# Substitutions in a minibinder against a Streptomyces resolvase domain

The target is the N-terminal domain of a Streptomyces resolvase, and the binder is an 88-residue miniprotein. All structures and binding effects described here come from computation, not from experiment.

Target sequence: MSGAPAPVAFVYDRCASRSYRHLEMRMIGCESYIDRIGWSMAGRWIDLGGDALTDRRPRLDALLDAMREAAVQREVLCLVHNWGRLAADDALRMSLRKRVVEAGGWTQTTFGESDRHGRTLLVGRRP

Starting binder: SKKAKKFIKKLISVIEEIKEELKEAKADYKKAKKEAKKGTKKSLKKAKKAKLKVKYLKTDLKDEKQWLPKVIKEAKIAEKESKNGKNN

The binder meets the target with two helices. The first lays Phe7, Lys10, Leu11, Val14 and Ile18 against the target's Met25 and His22, while its Glu17, Glu21 and Glu24 reach the target's Ser17–Ser19 loop. The second sets Tyr56 against target residues Arg14 to Ser17, Asp60 and Asp63 against Arg85, and Trp67 against Met25, His81 and Phe111.

Substitutions are always in the binder. Each variant is built on, and compared with, the best design so far, called the reference.

## K53L

K53L leaves predicted affinity essentially unchanged. The binder's Lys53, in helix 2, hydrogen-bonds to the backbone of target Ala16 and lies against target Ala16 and Leu53. Leucine keeps the nonpolar contacts without the bond, which therefore seems dispensable. The starting design remains the reference.

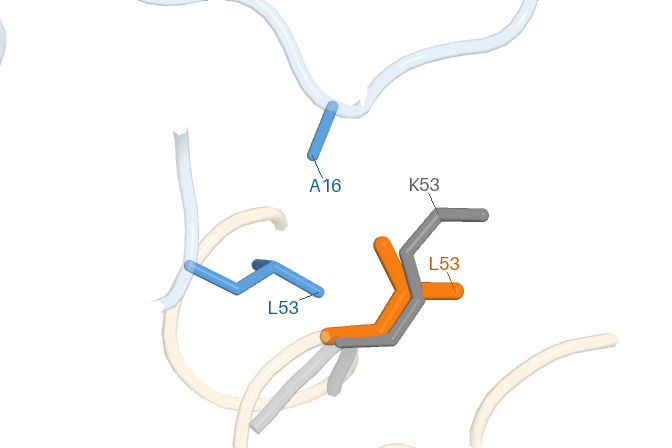
K53L beside target Ala16 and Leu53, with the old side chain gray, the new one orange and target residues blue. The close-ups each come from a single predicted structure, whose polar contacts are dashed; only those that persist from model to model count as bonds in the text.

## D60A

With D60A, the modelled interface improves. Asp60 in helix 2 forms a salt bridge with target Arg85, which alanine only grazes. Elsewhere, binder Glu17 trades a hydrogen bond to target Ser19 for contact with Arg21, and binder Glu21 and Tyr56 lose interactions with target Ser17.

These contacts do not readily explain the gain. Alanine favors helices, and removing a carboxylate may ease charge crowding near the binder's Asp63 and Glu64. This variant becomes the reference.

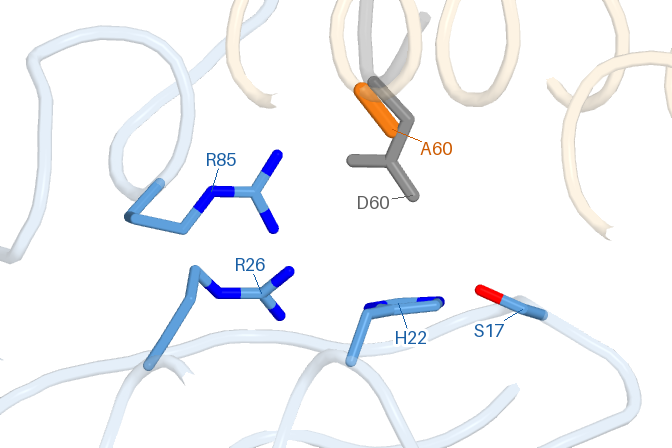
D60A with target Ser17, His22, Arg26 and Arg85.

## K53L and W67F

Combining K53L with W67F gives a much poorer predicted binder. Trp67 in helix 2 spans target Met25, Arg26, His81 and Phe111, whereas the smaller phenylalanine reaches only His81. Position 53 again loses its bond to target Ala16. Since K53L alone was neutral in the starting design, losing the broad indole ring is the likely cause. Neither substitution is kept.

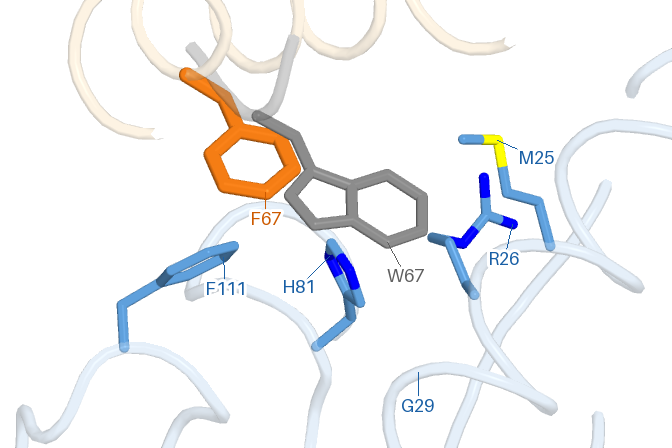
W67F among target Met25, Arg26, Gly29, His81 and Phe111.

## L52M

L52M makes no appreciable difference to predicted affinity. Leu52 in helix 2 rests against target Leu53, and the more flexible methionine only brushes it. That contact apparently contributes little, and leucine stays.

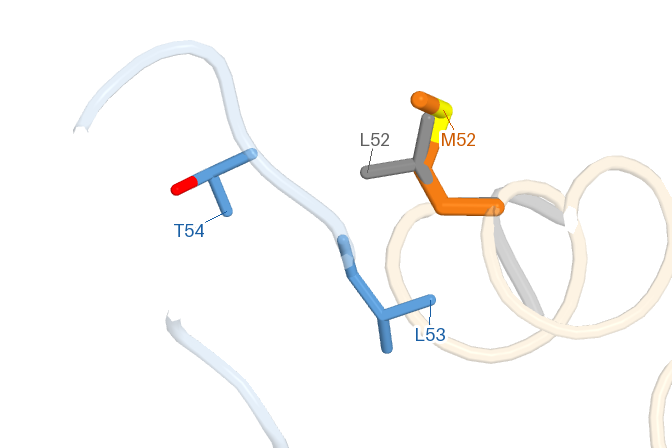
L52M near target Leu53 and Thr54.

## E20V and E64M

Predicted affinity increases with E20V and E64M together. In helix 1, Glu20 has no lasting target contact, and valine only skims target Arg18. In helix 2, Glu64 gives up a salt bridge with target Arg26, and methionine settles against both His22 and Arg26. Binder Tyr56 also gains contact with target His22 while losing its hydrogen bond to Arg85.

Methionine plausibly suits this spot because it can mold itself to a histidine ring and an arginine's aliphatic stem. Neither substitution is tested alone, so the credit belongs to the pair. Both enter the reference.

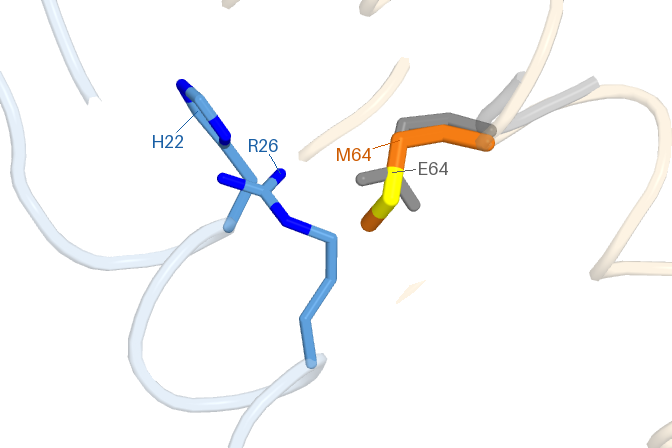
E64M with target His22 and Arg26.

## K10A and E24Q

The modelled interface holds steady under K10A and E24Q, both in helix 1. Alanine still touches target Met25, as Lys10 does. Glutamine cannot form Glu24's salt bridge with target Arg18 and makes only glancing contact. Neither the long lysine nor that ion pair appears essential, but the reference is unchanged.

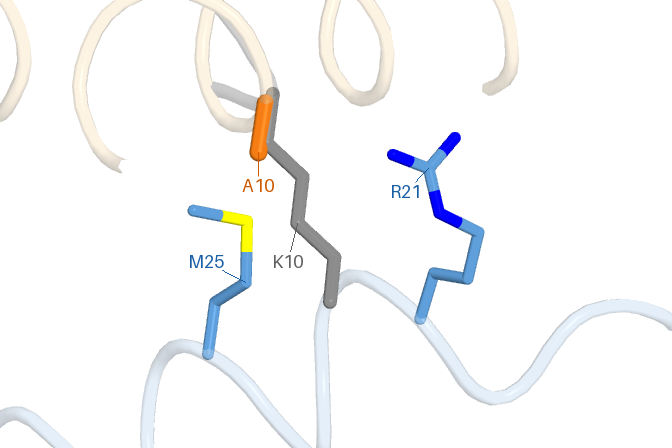
K10A near target Arg21 and Met25.

## Q66E

Q66E is expected to have little effect on affinity. Neither glutamine nor glutamate at this helix 2 position engages the target consistently, so the added charge probably has no partner. Gln66 is retained.

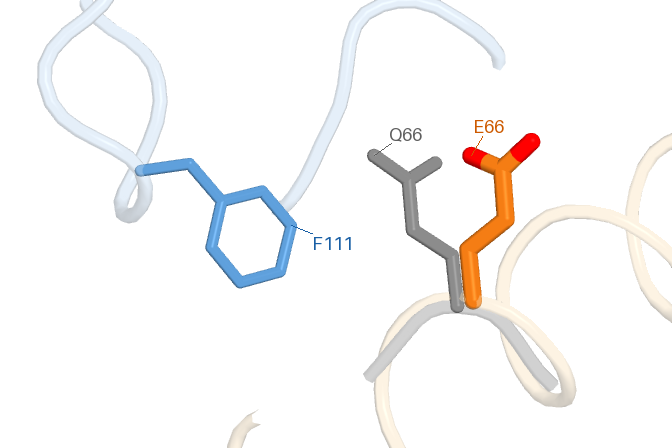
Q66E and target Phe111.

## F7M and L11Q

With F7M and L11Q, the modelled interface deteriorates sharply, and the binder can no longer be placed reliably. In the reference, Phe7 and Leu11 of helix 1 cover target Met25, and Phe7 also reaches Ile28. Removing an aromatic ring while adding a polar amide probably spoils this hydrophobic patch, though the two effects cannot be separated. The pair is discarded.

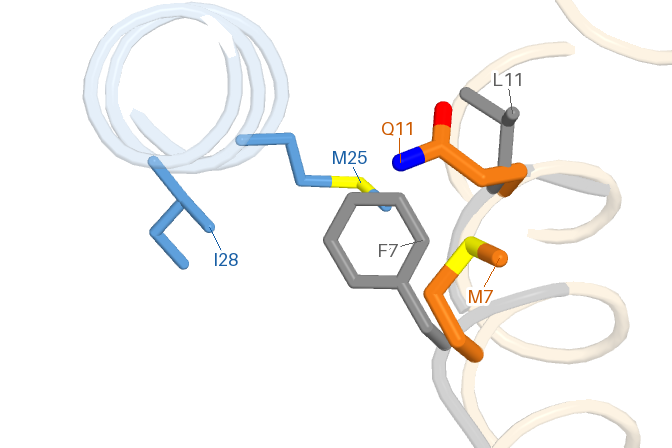
F7M and L11Q, overlaid on the reference's pose, with target Met25 and Ile28.

## E21K and K53Q

E21K with K53Q is expected to reduce affinity greatly. Glu21 in helix 1 lies against target Ser17 and Arg18 and hydrogen-bonds to the Arg18 backbone. Lysine makes no stable contact there, and binder Glu24 loses its salt bridge with Arg18. Gln53 preserves the bond to target Ala16 but no longer meets target Leu53.

A positive charge beside Arg18 is a plausible culprit, although K53Q may contribute. Both are dropped.

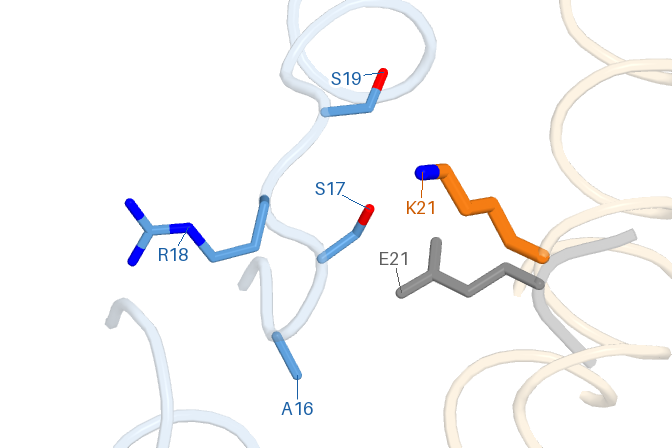
E21K beside target Ala16, Ser17, Arg18 and Ser19.

## K55R

Predicted affinity hardly moves with K55R. Lysine and arginine at this helix 2 position carry the same charge and both just graze target Ala88, so the interface probably sees little difference. Lys55 remains.

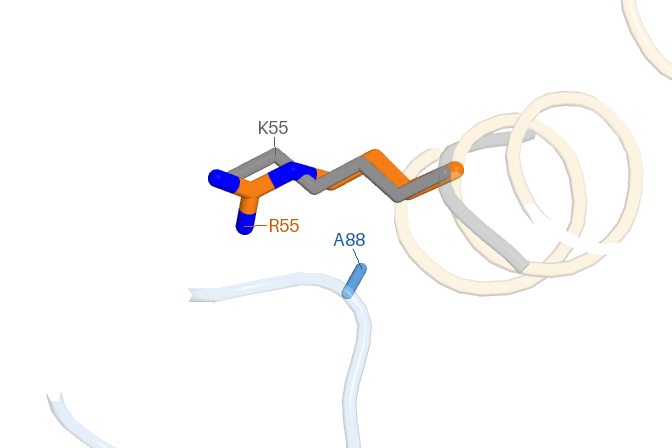
K55R near target Ala88.

## V14W and E21D

The variant carrying V14W and E21D, both in helix 1, is a far poorer predicted binder, with no dependable binding position. In the reference, Val14 nestles among target Arg21, His22 and Met25, where tryptophan may be too bulky. Aspartate keeps Glu21's charge but may be too short to reach the target's Arg18 backbone. Either could be responsible, and neither is carried forward.

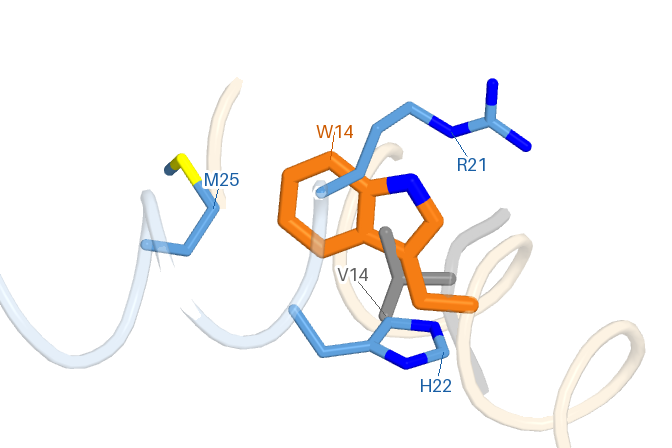
V14W among target Arg21, His22 and Met25.

## M64Y

M64Y lowers predicted affinity. Tyrosine keeps methionine's contacts with target His22 and Arg26 and adds hydrogen bonds to the His22 backbone and to Arg26. Meanwhile, binder Tyr56 regains its bond to target Arg85 but loses contact with His22.

Extra hydrogen bonds thus need not mean a better design. The rigid ring may fit less comfortably than methionine, or the polar groups may not repay the cost of shedding water. Met64 stays.

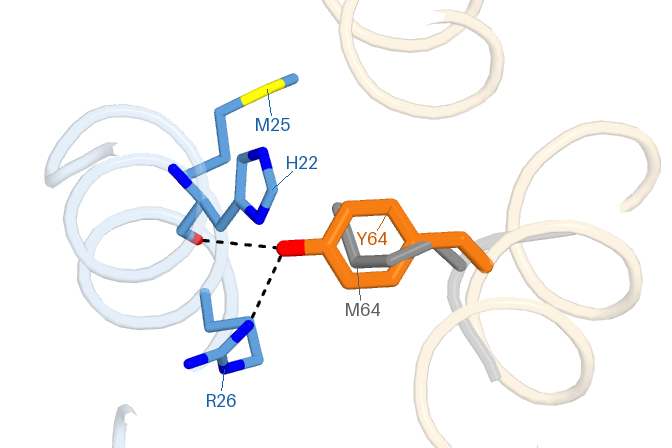
M64Y with target His22, Met25 and Arg26.

## E17Y and K70R

E17Y and K70R yield about the same predicted affinity as the reference. In helix 1, Tyr17 replaces Glu17's salt bridge to target Arg21 with contact at Ser19, and binder Ser13 loses its hydrogen bond to Arg21. In helix 2, Arg70 only skims target Thr110 and Phe111, whereas Lys70 rests on Phe111.

Binder Glu21 gains a hydrogen bond to target Ser17 and a salt bridge with Arg18, which may offset these losses. The reference stands.

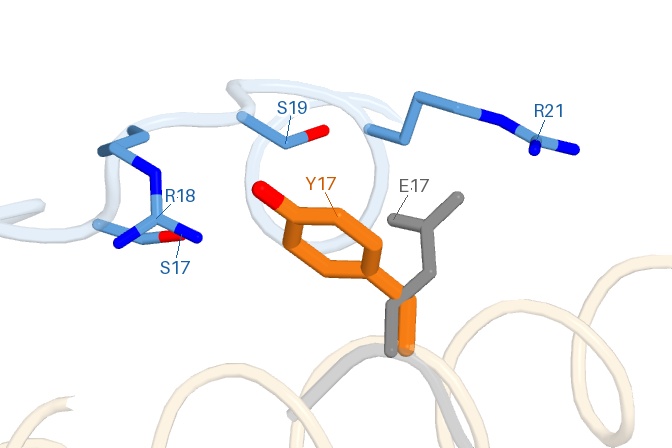
E17Y near target Ser17, Arg18, Ser19 and Arg21.

## V14H and M64Q

Predicted affinity decreases steeply with V14H and M64Q, leaving the binder's placement uncertain. In the reference, Val14 and Met64 meet target His22 from different helices. Making both polar, and enlarging position 14, probably disrupts the packing around it, though their separate costs are unknown. Neither is adopted.

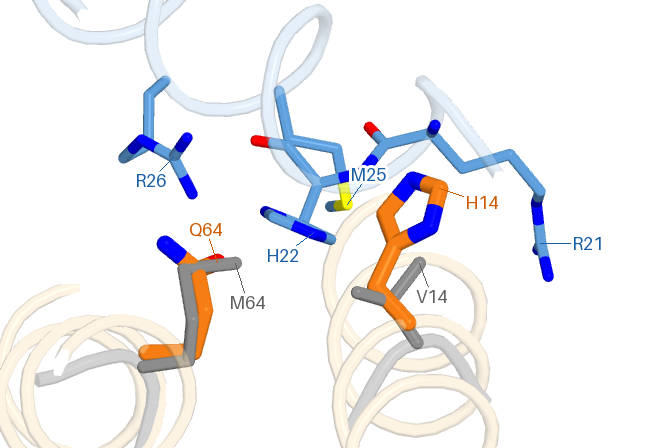
V14H and M64Q, overlaid on the reference's pose, with target Arg21, His22, Met25 and Arg26.

## K49R

K49R is neither a better nor a poorer predicted binder. Arginine, like Lys49 in helix 2, lies against target Leu53, presumably through the hydrocarbon stem they both have. Lysine is kept.

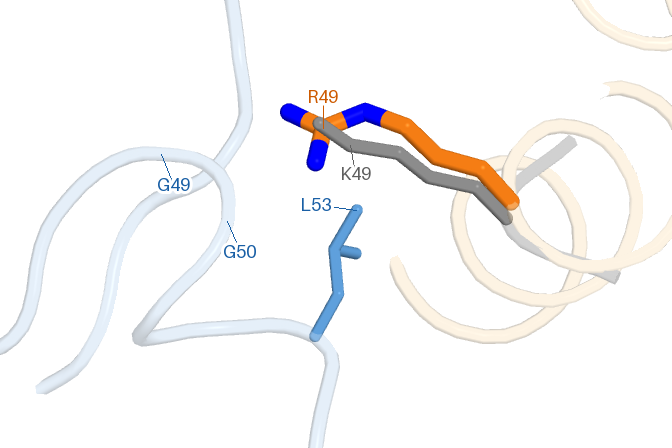
K49R near target Gly49, Gly50 and Leu53.

## E21Y and T59H

The modelled interface deteriorates with E21Y and T59H. Tyr21 keeps contact with target Ser17 and Arg18 and extends to Ser19, but lacks the bond to the Arg18 backbone. In helix 2, Thr59 meets target Gly84 and Ala88, while histidine meets only Ala88. Binder Lys55 gains contact with target Ala88, and Met64 loses target Arg26.

The missing backbone bond could matter, as could histidine's bulk. The reference keeps Glu21 and Thr59.

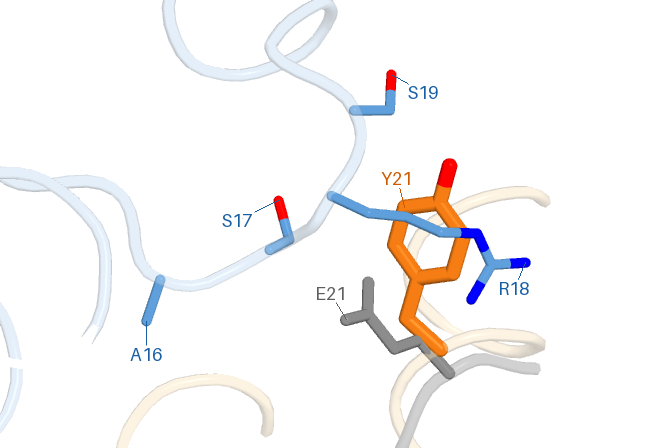
E21Y beside target Ala16, Ser17, Arg18 and Ser19.

## The resulting design

The best design carries E20V, D60A and E64M. It is a better predicted binder than the starting design, and its interface is modelled with confidence.

Final binder: SKKAKKFIKKLISVIEEIKVELKEAKADYKKAKKEAKKGTKKSLKKAKKAKLKVKYLKTALKDMKQWLPKVIKEAKIAEKESKNGKNN

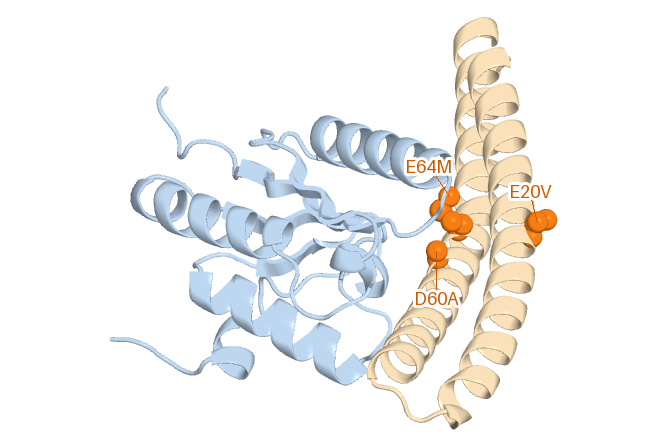
The final complex, with the target pale blue, the binder pale orange and side chains that differ from the start as orange spheres.

## What this target wants from a binder

The predictions favor close, largely nonpolar packing against the target helix bearing His22, Met25 and Arg26. On the binder, that means hydrophobic Phe7 and Leu11, compact Val14, flexible Met64 and the broad ring of Trp67. They also favor Glu21, whose length and charge appear to suit the target's Arg18 loop, and alanine over aspartate at position 60. The evidence for positions 7, 11, 14 and 21 comes only from paired substitutions, as does the benefit of Val20.

Binder Tyr56 lies against target Arg14, Cys15, Ala16, His22 and Leu53, and binder Asp63 pairs with target Arg85, but neither is tested by substitution. Binder positions 10, 17, 24, 49, 52, 53, 55, 66 and 70 each tolerate a replacement without predicted gain.

The predictions argue against shrinking Trp67, adding bulk at position 14, placing polar side chains in the hydrophobic patch, or replacing Glu21. They also caution against judging a design by its salt bridges and hydrogen bonds, since both improved variants give up a salt bridge, while Tyr64 adds hydrogen bonds and lowers predicted affinity.